# Designing a minibinder against ribosomal RNA large subunit methyltransferase H

The surface this binder covers on bacterial ribosomal RNA large subunit methyltransferase H is built from helices and neighbouring loops. Leucines, a methionine and aromatic rings give it hydrophobic patches, with serines and charged side chains around them. The binder is a helical protein of 63 residues. All structures and binding effects described here are computed predictions, not measurements.

Target sequence: MIKIICLGKIKEKYLVDLMDDYRKRISKYHKIEIIELKDEENLESEASNILKYIDLRDYVIACAIEGESLDSPSLAKRIDEIFIQSGTISFIIGSSQGLSQKIKTRANMLLSFSKLTMPHGLFRGVLLEQIYRSFKINNNENYHK

Starting binder: SSDESKEIFKKAIESFAEDLRELMKKGKFDPSDKVAAEGLAELFDRYFGMPIKEFYKKFFPNQ

Backbone model:
């Protein structure tokens, strides 16, 4: 199973439609759930809300600028390796204020998609695209030559 | 409206791709930035019909 735990709700229709499109594509490979939480000014309160959706045995990937820099084949390999040993991967996307240290400490892995701050809705789109791309790679399926 | 939302999303992709290009000019482009560029190119192609090669030529001319 894949959980995508996001802070803040996307209101732009094209972004909503894009996320639903990728969610549906990914669901052909694994069960996927997108969990949108209210962002908070207090990072500690925010962390407490996030942790309610993380099971003890989840493999947690926190998205952070200081995280590992992986290319698409390496990310795909990592996801495949995690699923051998864990039934659930939880991806956590922070707000514009980032993520608390409590969440980063709980994370099994920190992942970086750029050293630049990406607009929140765009980051979700890129993450979902890369998850879908990882499944295409891991199943030896064509995905843009 | 739908057209306004589409245009806002397109501008967001273009703006971020320009920021990544500026990193490339400074020699600071890394593997995670390449993953971001791949995602942007795919989103642009899928929802706006720009061929992936044209996207890279426009925003990442040294690719």
């Amino acid at each position: 199973m894949i959980k995508i735990i996001c802070l803040g709700k996307i209101k732009e229709k094209y972004l909503v439609d894009l996320m639903d499109d990728y969610r549906k594509r990914i669901s052909k490979y694994h069960k996927i759930e997108i969990i949108e939480l209210k962002d908070e000014e207090n990072l500690e309160s925010e962390a407490s809300n996030i942790l309610k959706y993380i099971d003890l045995r989840d493999y947690v990937i926190a998205c952070a600028i200081e995280g590992e820099s992986l290319d698409s084949p390496s990310l795909a390999k990592r996801i495949d390796e995690i699923f051998i040993q864990s039934g659930t991967i939880s991806f956590i996307i922070g707000s514009s204020q980032g993520l608390s240290q409590k969440i980063k400490t709980r994370a099994n892995m920190l992942l970086s998609f750029s050293k630049l701050t990406m607009p929140h809705g765009l980051f979700r789109g890129v993450l979902l695209e890369q998850i879908y791309r990882s499944f295409k790679i891991n199943n030896n399926e064509n995905y843009h030559k | 409206s739908s057209d306004e939302s589409k245009e806002i999303f397109k501008k967001a992709i273009e703006s971020f791709a320009e920021d990544l290009r500026e990193l490339m000019k400074k020699g600071k482009f890394d593997p995670s930035d390449k993953v971001a560029a791949e995602g942007l190119a795919e989103l642009f192609d899928r929802y706006f019909g720009m061929p992936i090669k044209e996207f890279y030529k426009k925003f990442f001319p040294n690719q």

Each variant edits the working design, meaning the best binder so far, and is compared with it.

1. L40Y and Y47H change a leucine resting on target L122 and a tyrosine that touches target L18 and hydrogen-bonds to target D21. Predicted binding is much weaker. No reliable bound structure emerges. A ring may be too bulky at position 40, but either edit could be responsible.

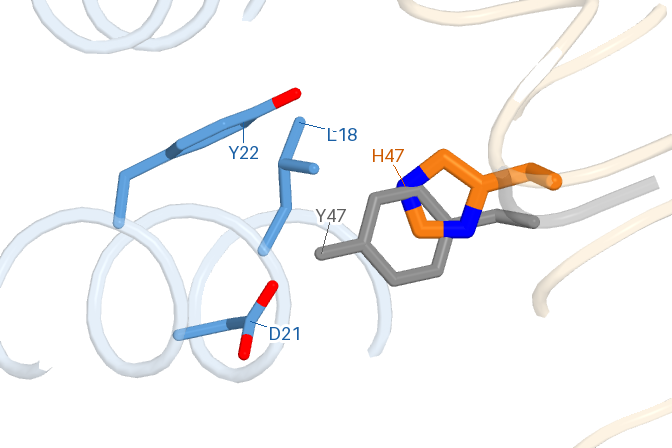
Y47H beside target L18, D21 and Y22, with the old side chain gray, the new one orange and target residues blue. These views use one predicted model apiece and draw its polar contacts as dashes; the discussion ignores those that don't recur across predictions.

2. F16I and L40V shrink two residues that meet target L122, with F16 also covering target L116 and M118. Computed binding drops sharply. The binder cannot be placed with confidence, perhaps because the smaller side chains together leave this hydrophobic patch poorly filled.

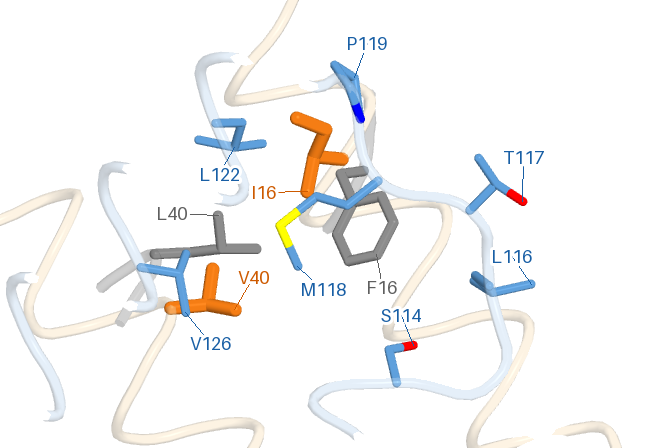
F16I and L40V laid onto the earlier design's pose, near target L116, M118 and L122.

3. D19V and D30S replace one aspartate lying against target L116 and another grazing target S69 and K115. Predicted binding is about the same, and neither edit is kept. Valine still meets target L116 and serine brushes target S69, suggesting that neither charge is essential.

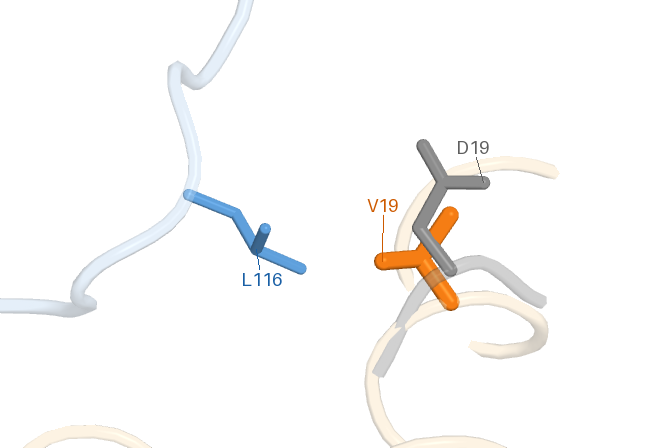
D19V next to target L116.

4. G39M and D45L alter a glycine just within reach of target V126, E129 and Q130 and an aspartate skimming target H144. The modelled interface deteriorates badly, leaving no dependable pose. Glycine may let the binder's second helix approach closely, although its edit is not tested alone.

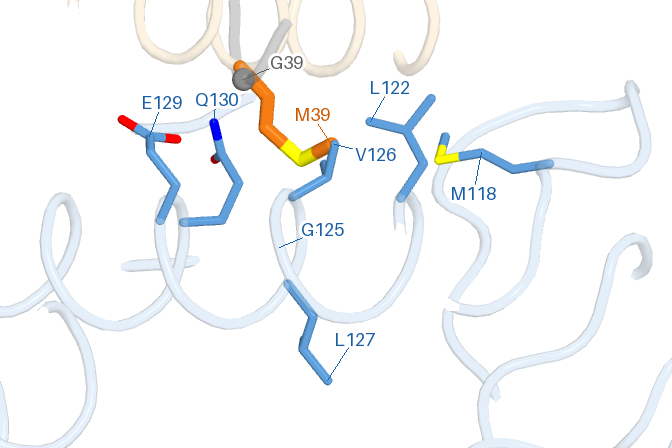
G39M superimposed on the earlier design's pose, among target V126, E129 and Q130.

5. K6E reverses the charge of a lysine on target Y14, while E42Y replaces a glutamate against target E129, Y143 and H144. Computed binding goes far down. The pose is uncertain, and any benefit from removing an acid beside target E129 is apparently outweighed.

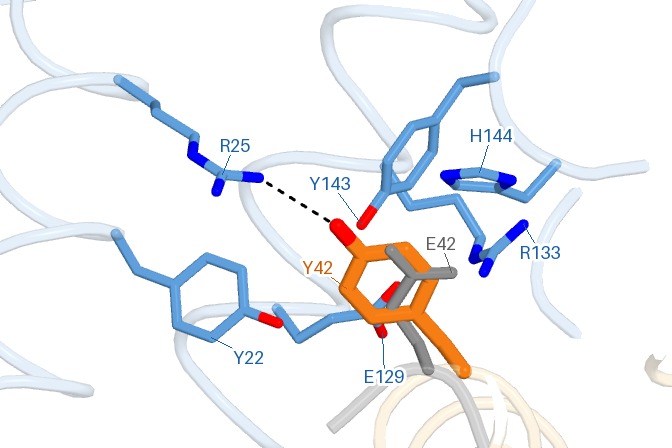
E42Y with target E129, Y143 and H144.

6. E38W replaces a glutamate that hydrogen-bonds to target S72 and leans on target R133. Predicted binding is weaker. The new contacts cannot be trusted, but a large indole ring probably suits this polar spot poorly.

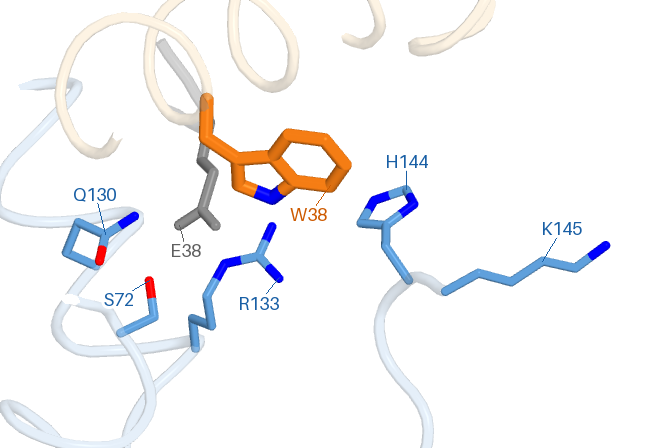
E38W near target S72, Q130 and R133.

7. E42F changes only the glutamate beside target E129, Y143 and H144. The modelled interface deteriorates, with no well-defined placement. Since both aromatic edits here appear in losing variants, bulk may cost more than relieving charge repulsion gains.

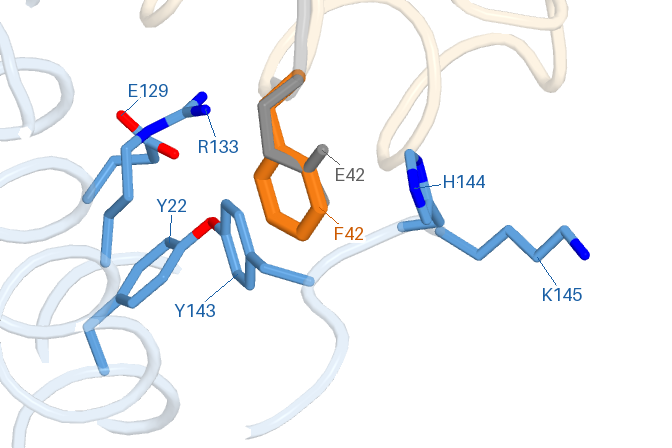
E42F among target Y22, E129, Y143 and H144.

8. P31A replaces the proline at the start of the binder's second helix, where it touches target S69 and L70. Predicted binding is much stronger, and this becomes the working design. Alanine keeps those contacts and adds target D71. Binder S32 gains hydrogen bonding to the backbone of target S114, and binder L20 reaches target L116, though binder D33 loses its bond to target K115. Removing proline's rigid ring probably lets this segment settle against the target's loops.

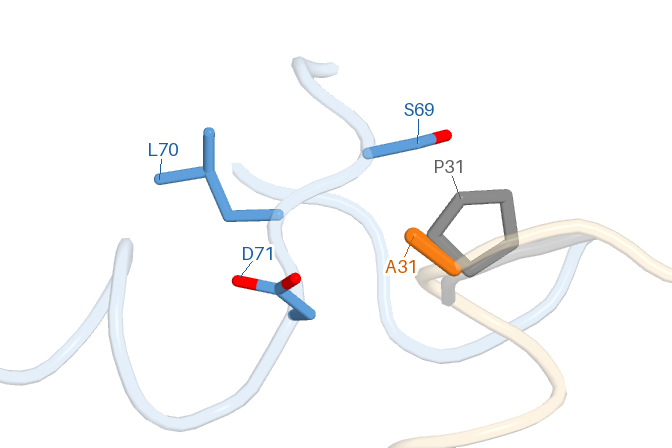
P31A alongside target S69, L70 and D71.

9. Y47F removes the hydroxyl that bonds to target D21 from a ring now touching target Y14, L18 and Y22. Computed binding holds steady, and the edit is not kept. Phenylalanine retains target Y14 and L18, while binder E38 gains a salt bridge to target R133. The hydroxyl seems dispensable, or shifts elsewhere compensate.

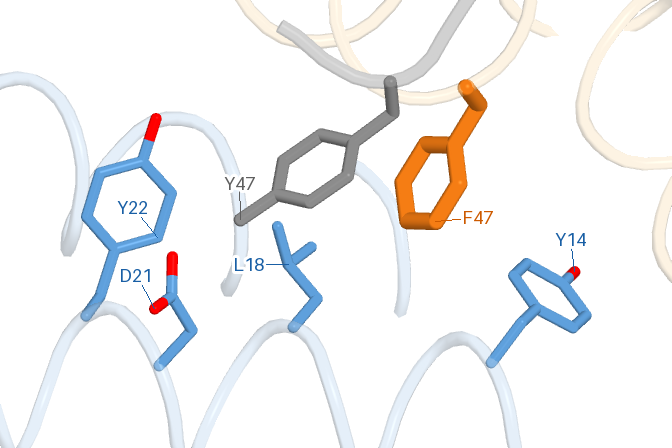
Y47F with target Y14, L18, D21 and Y22.

10. D19E lengthens an acid now only grazing target L116, and V35A trims a valine against target D71, F113 and Q130. The modelled interface improves, so both edits carry forward. E19 remains peripheral, while A35 keeps target F113 and its backbone hydrogen bond to target Q130. The contacts do not explain the gain or show which edit supplies it.

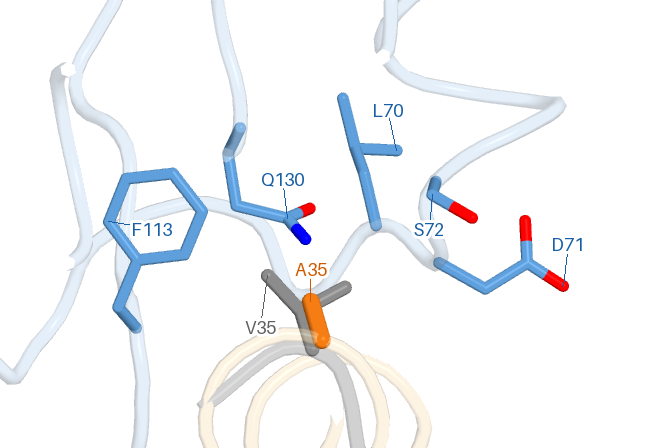
V35A near target D71, F113 and Q130.

11. S5E puts an acid in place of a first-helix serine touching target E12. Predicted binding is essentially unchanged, so serine stays. Glutamate reaches target Y14 and bonds to the backbone of target K13, but binder F16 loses target L122, so gains and losses may cancel.

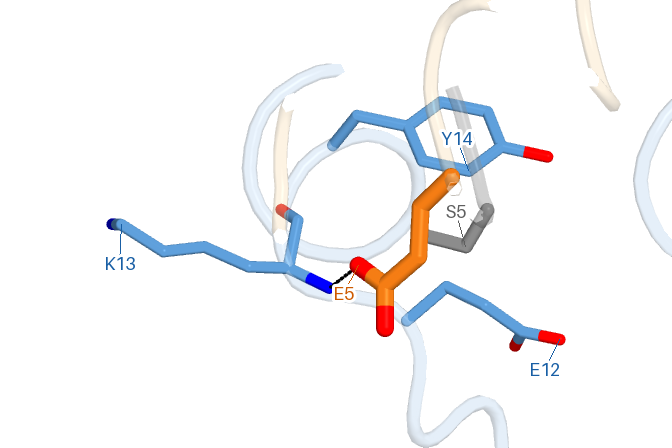
S5E beside target E12, K13 and Y14.

12. E19A shortens the glutamate near target L116, and A35G removes the methyl group on target F113. Computed binding falls steeply, and the pose becomes unreliable. Position 19 has tolerated other residues, making glycine the likelier cause, since it gives up packing and tends to destabilize helices.

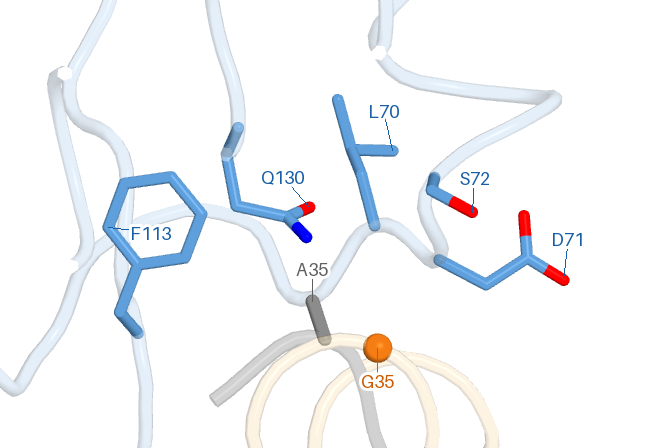
A35G laid onto the earlier design's pose, near target F113 and Q130.

13. S5V and A31R change the serine by target E12 and the alanine against target L70 and D71. Predicted binding is weaker. Yet arginine forms a salt bridge with target D71 and a hydrogen bond to target S74, and valine adds target Y14. These attractive-looking contacts leave the decline unexplained.

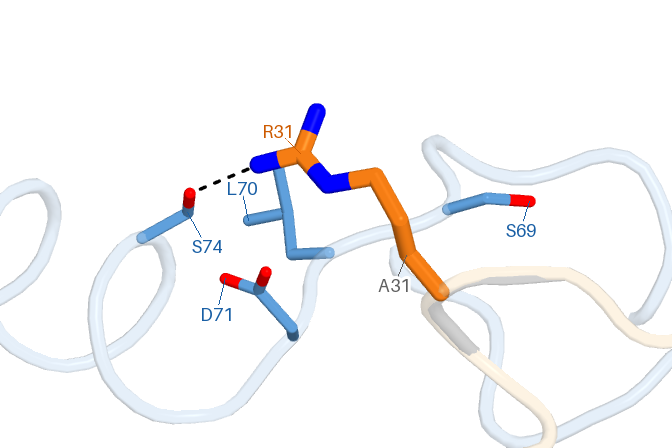
A31R with target L70, D71 and S74.

14. L40Y enlarges the leucine on target L122, while R46K replaces an arginine hydrogen-bonded to target Y22 and close to target R25. The modelled interface deteriorates severely, with no credible pose. Both variants containing L40Y fare badly, which suggests crowding there, although neither isolates it.

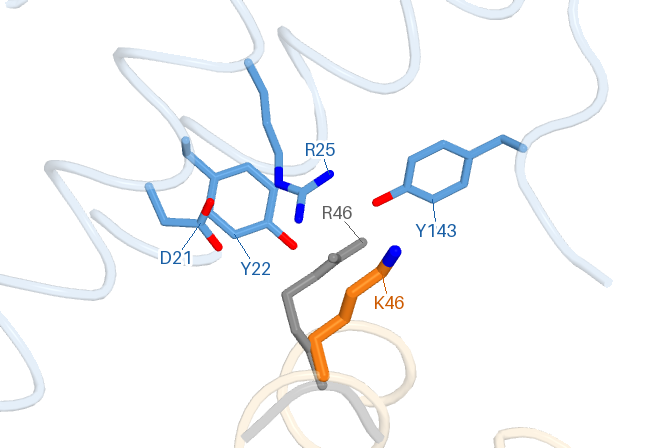
R46K superimposed on the earlier design's pose, beside target Y22 and R25.

15. E38D shortens the acid that bonds to target S72 and lies against target R133. Computed binding goes down sharply. The binder's placement is unresolved, but because the charge is unchanged, reach or local geometry probably matters in this setting.

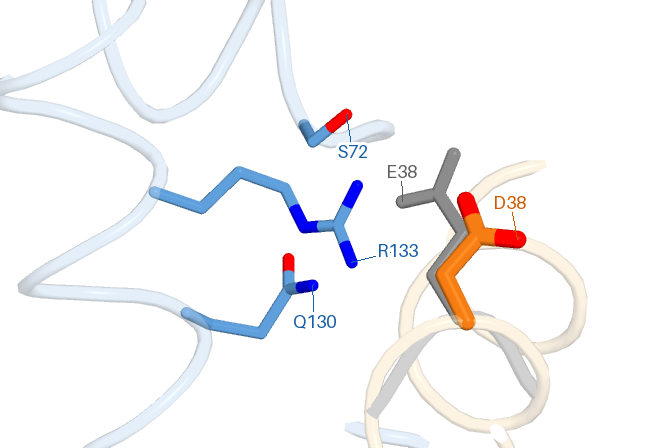
E38D laid onto the earlier design's pose, with target S72, Q130 and R133.

16. E38D, at the same site by target S72 and R133, now comes with E42G, which removes the side chain against target E129 and Y143. Computed binding goes up, and both edits join the working design. D38 keeps glutamate's contacts, G42 only skims the target, and binder A31, A35 and A36 gain packing. Comparison with variant 15 shows that E42G rescues the aspartate. Removing bulk and repulsion near target E129 may let the helix sit where a shorter acid can reach.

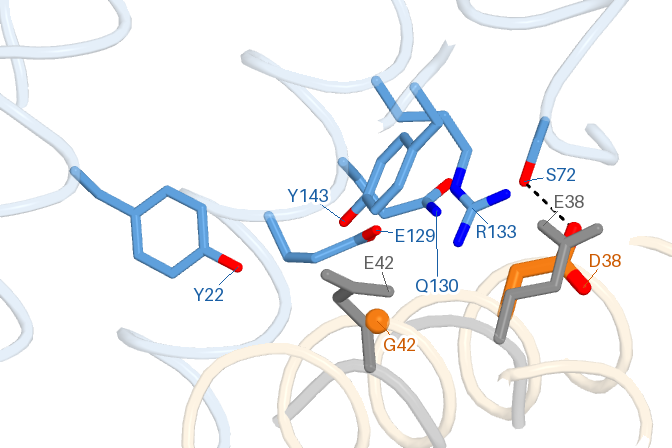
E38D and E42G among target S72, E129, R133 and Y143.

17. G39A adds a methyl group facing target V126, E129 and Q130, and Y47F removes the hydroxyl bonded to target D21. Predicted binding is far weaker. F47 keeps only target Y22, binder S32 loses its backbone-to-backbone bond with target S114, and binder A36 leaves target F113. Y47F was neutral in an earlier design, so the likelier explanation is that alanine wedges the helix away.

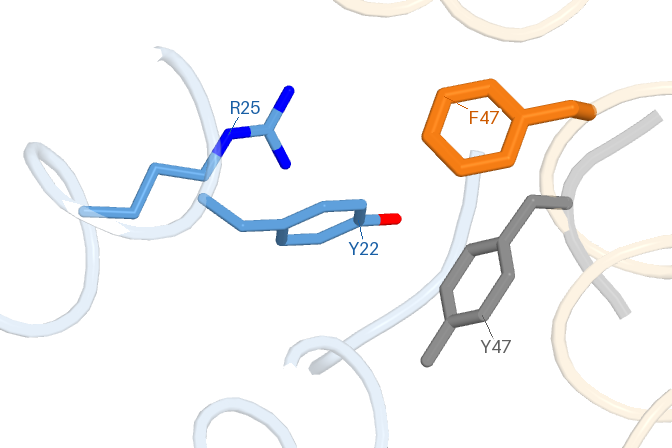
Y47F near target Y22 and R25, with the old binder laid onto the new pose.

18. Y47L replaces the tyrosine contacting target Y14, L18, D21 and Y22. The modelled interface is about as good as before, and tyrosine stays. Leucine touches only target L18, while the backbone of binder G42 bonds to target Y22. An aromatic ring appears optional here.

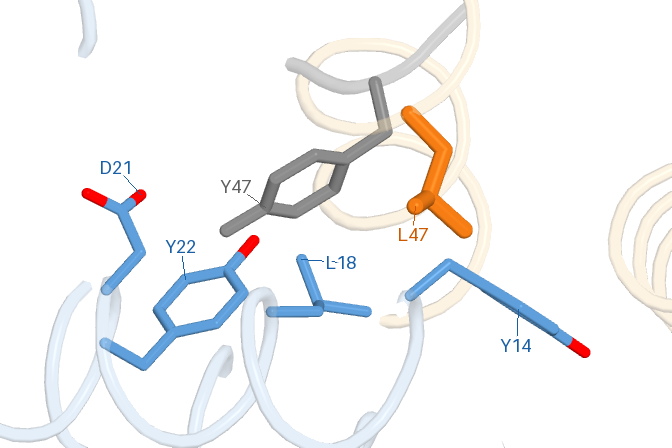
Y47L with target Y14, L18, D21 and Y22.

19. S5E changes the serine by target E12 and Y14, and S32G strips a serine that nestles against target S69, S112 and F113 and bonds to target S114. Computed binding declines steeply. E5 touches target K13, while G32 makes only glancing contact and loses the hydrogen bonding. S5E alone was neutral earlier, which points to S32G.

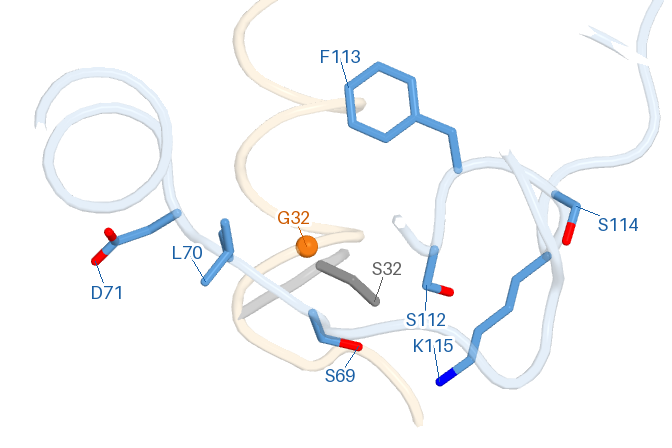
S32G among target S69, S112, F113 and S114.

The best design overall is variant 16, which carries D19E, P31A, V35A, E38D and E42G. Its predicted binding is much stronger than that of the starting binder, and its interface is modelled with confidence.

Final binder: SSDESKEIFKKAIESFAEELRELMKKGKFDASDKAAADGLAGLFDRYFGMPIKEFYKKFFPNQ

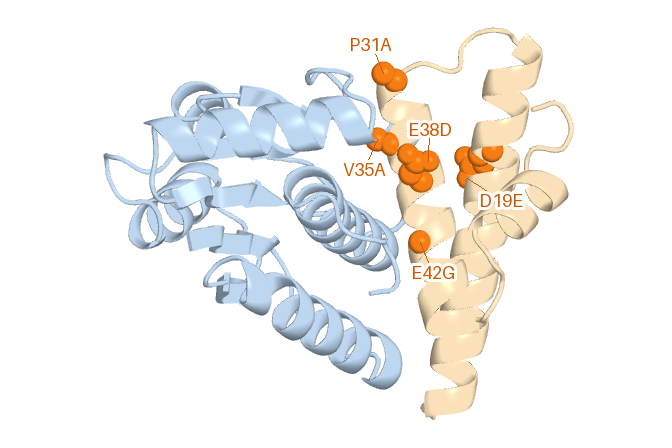
The final complex, with the target pale blue, the binder pale orange and side chains that differ from the start as orange spheres.

For this target, the predictions favor a second helix that lies close to the surface on small side chains. That means alanine at binder position 31 against target S69 to D71, serine at 32 bonding to target S114, alanine at 35 on target F113, and glycine at 39 and 42. Position 38 suits an acid that reaches target S72, with aspartate favored only alongside G42. The best design also retains hydrophobic cover from binder F9, F16 and L40 around target L122, and from binder L43 against target L18, Y22 and V126. Binder positions 5, 19 and 47 are more permissive, with tyrosine, phenylalanine or leucine serving at 47.

The predictions argue against proline at binder position 31 and aromatic bulk at 38 or 42. Paired edits suggest, less firmly, avoiding larger residues at 39, glycine at 32 or 35, arginine at 31, and changes in size at 16 and 40. Extra contacts alone do not ensure stronger predicted binding here, and the fit of the whole helix appears to count for more.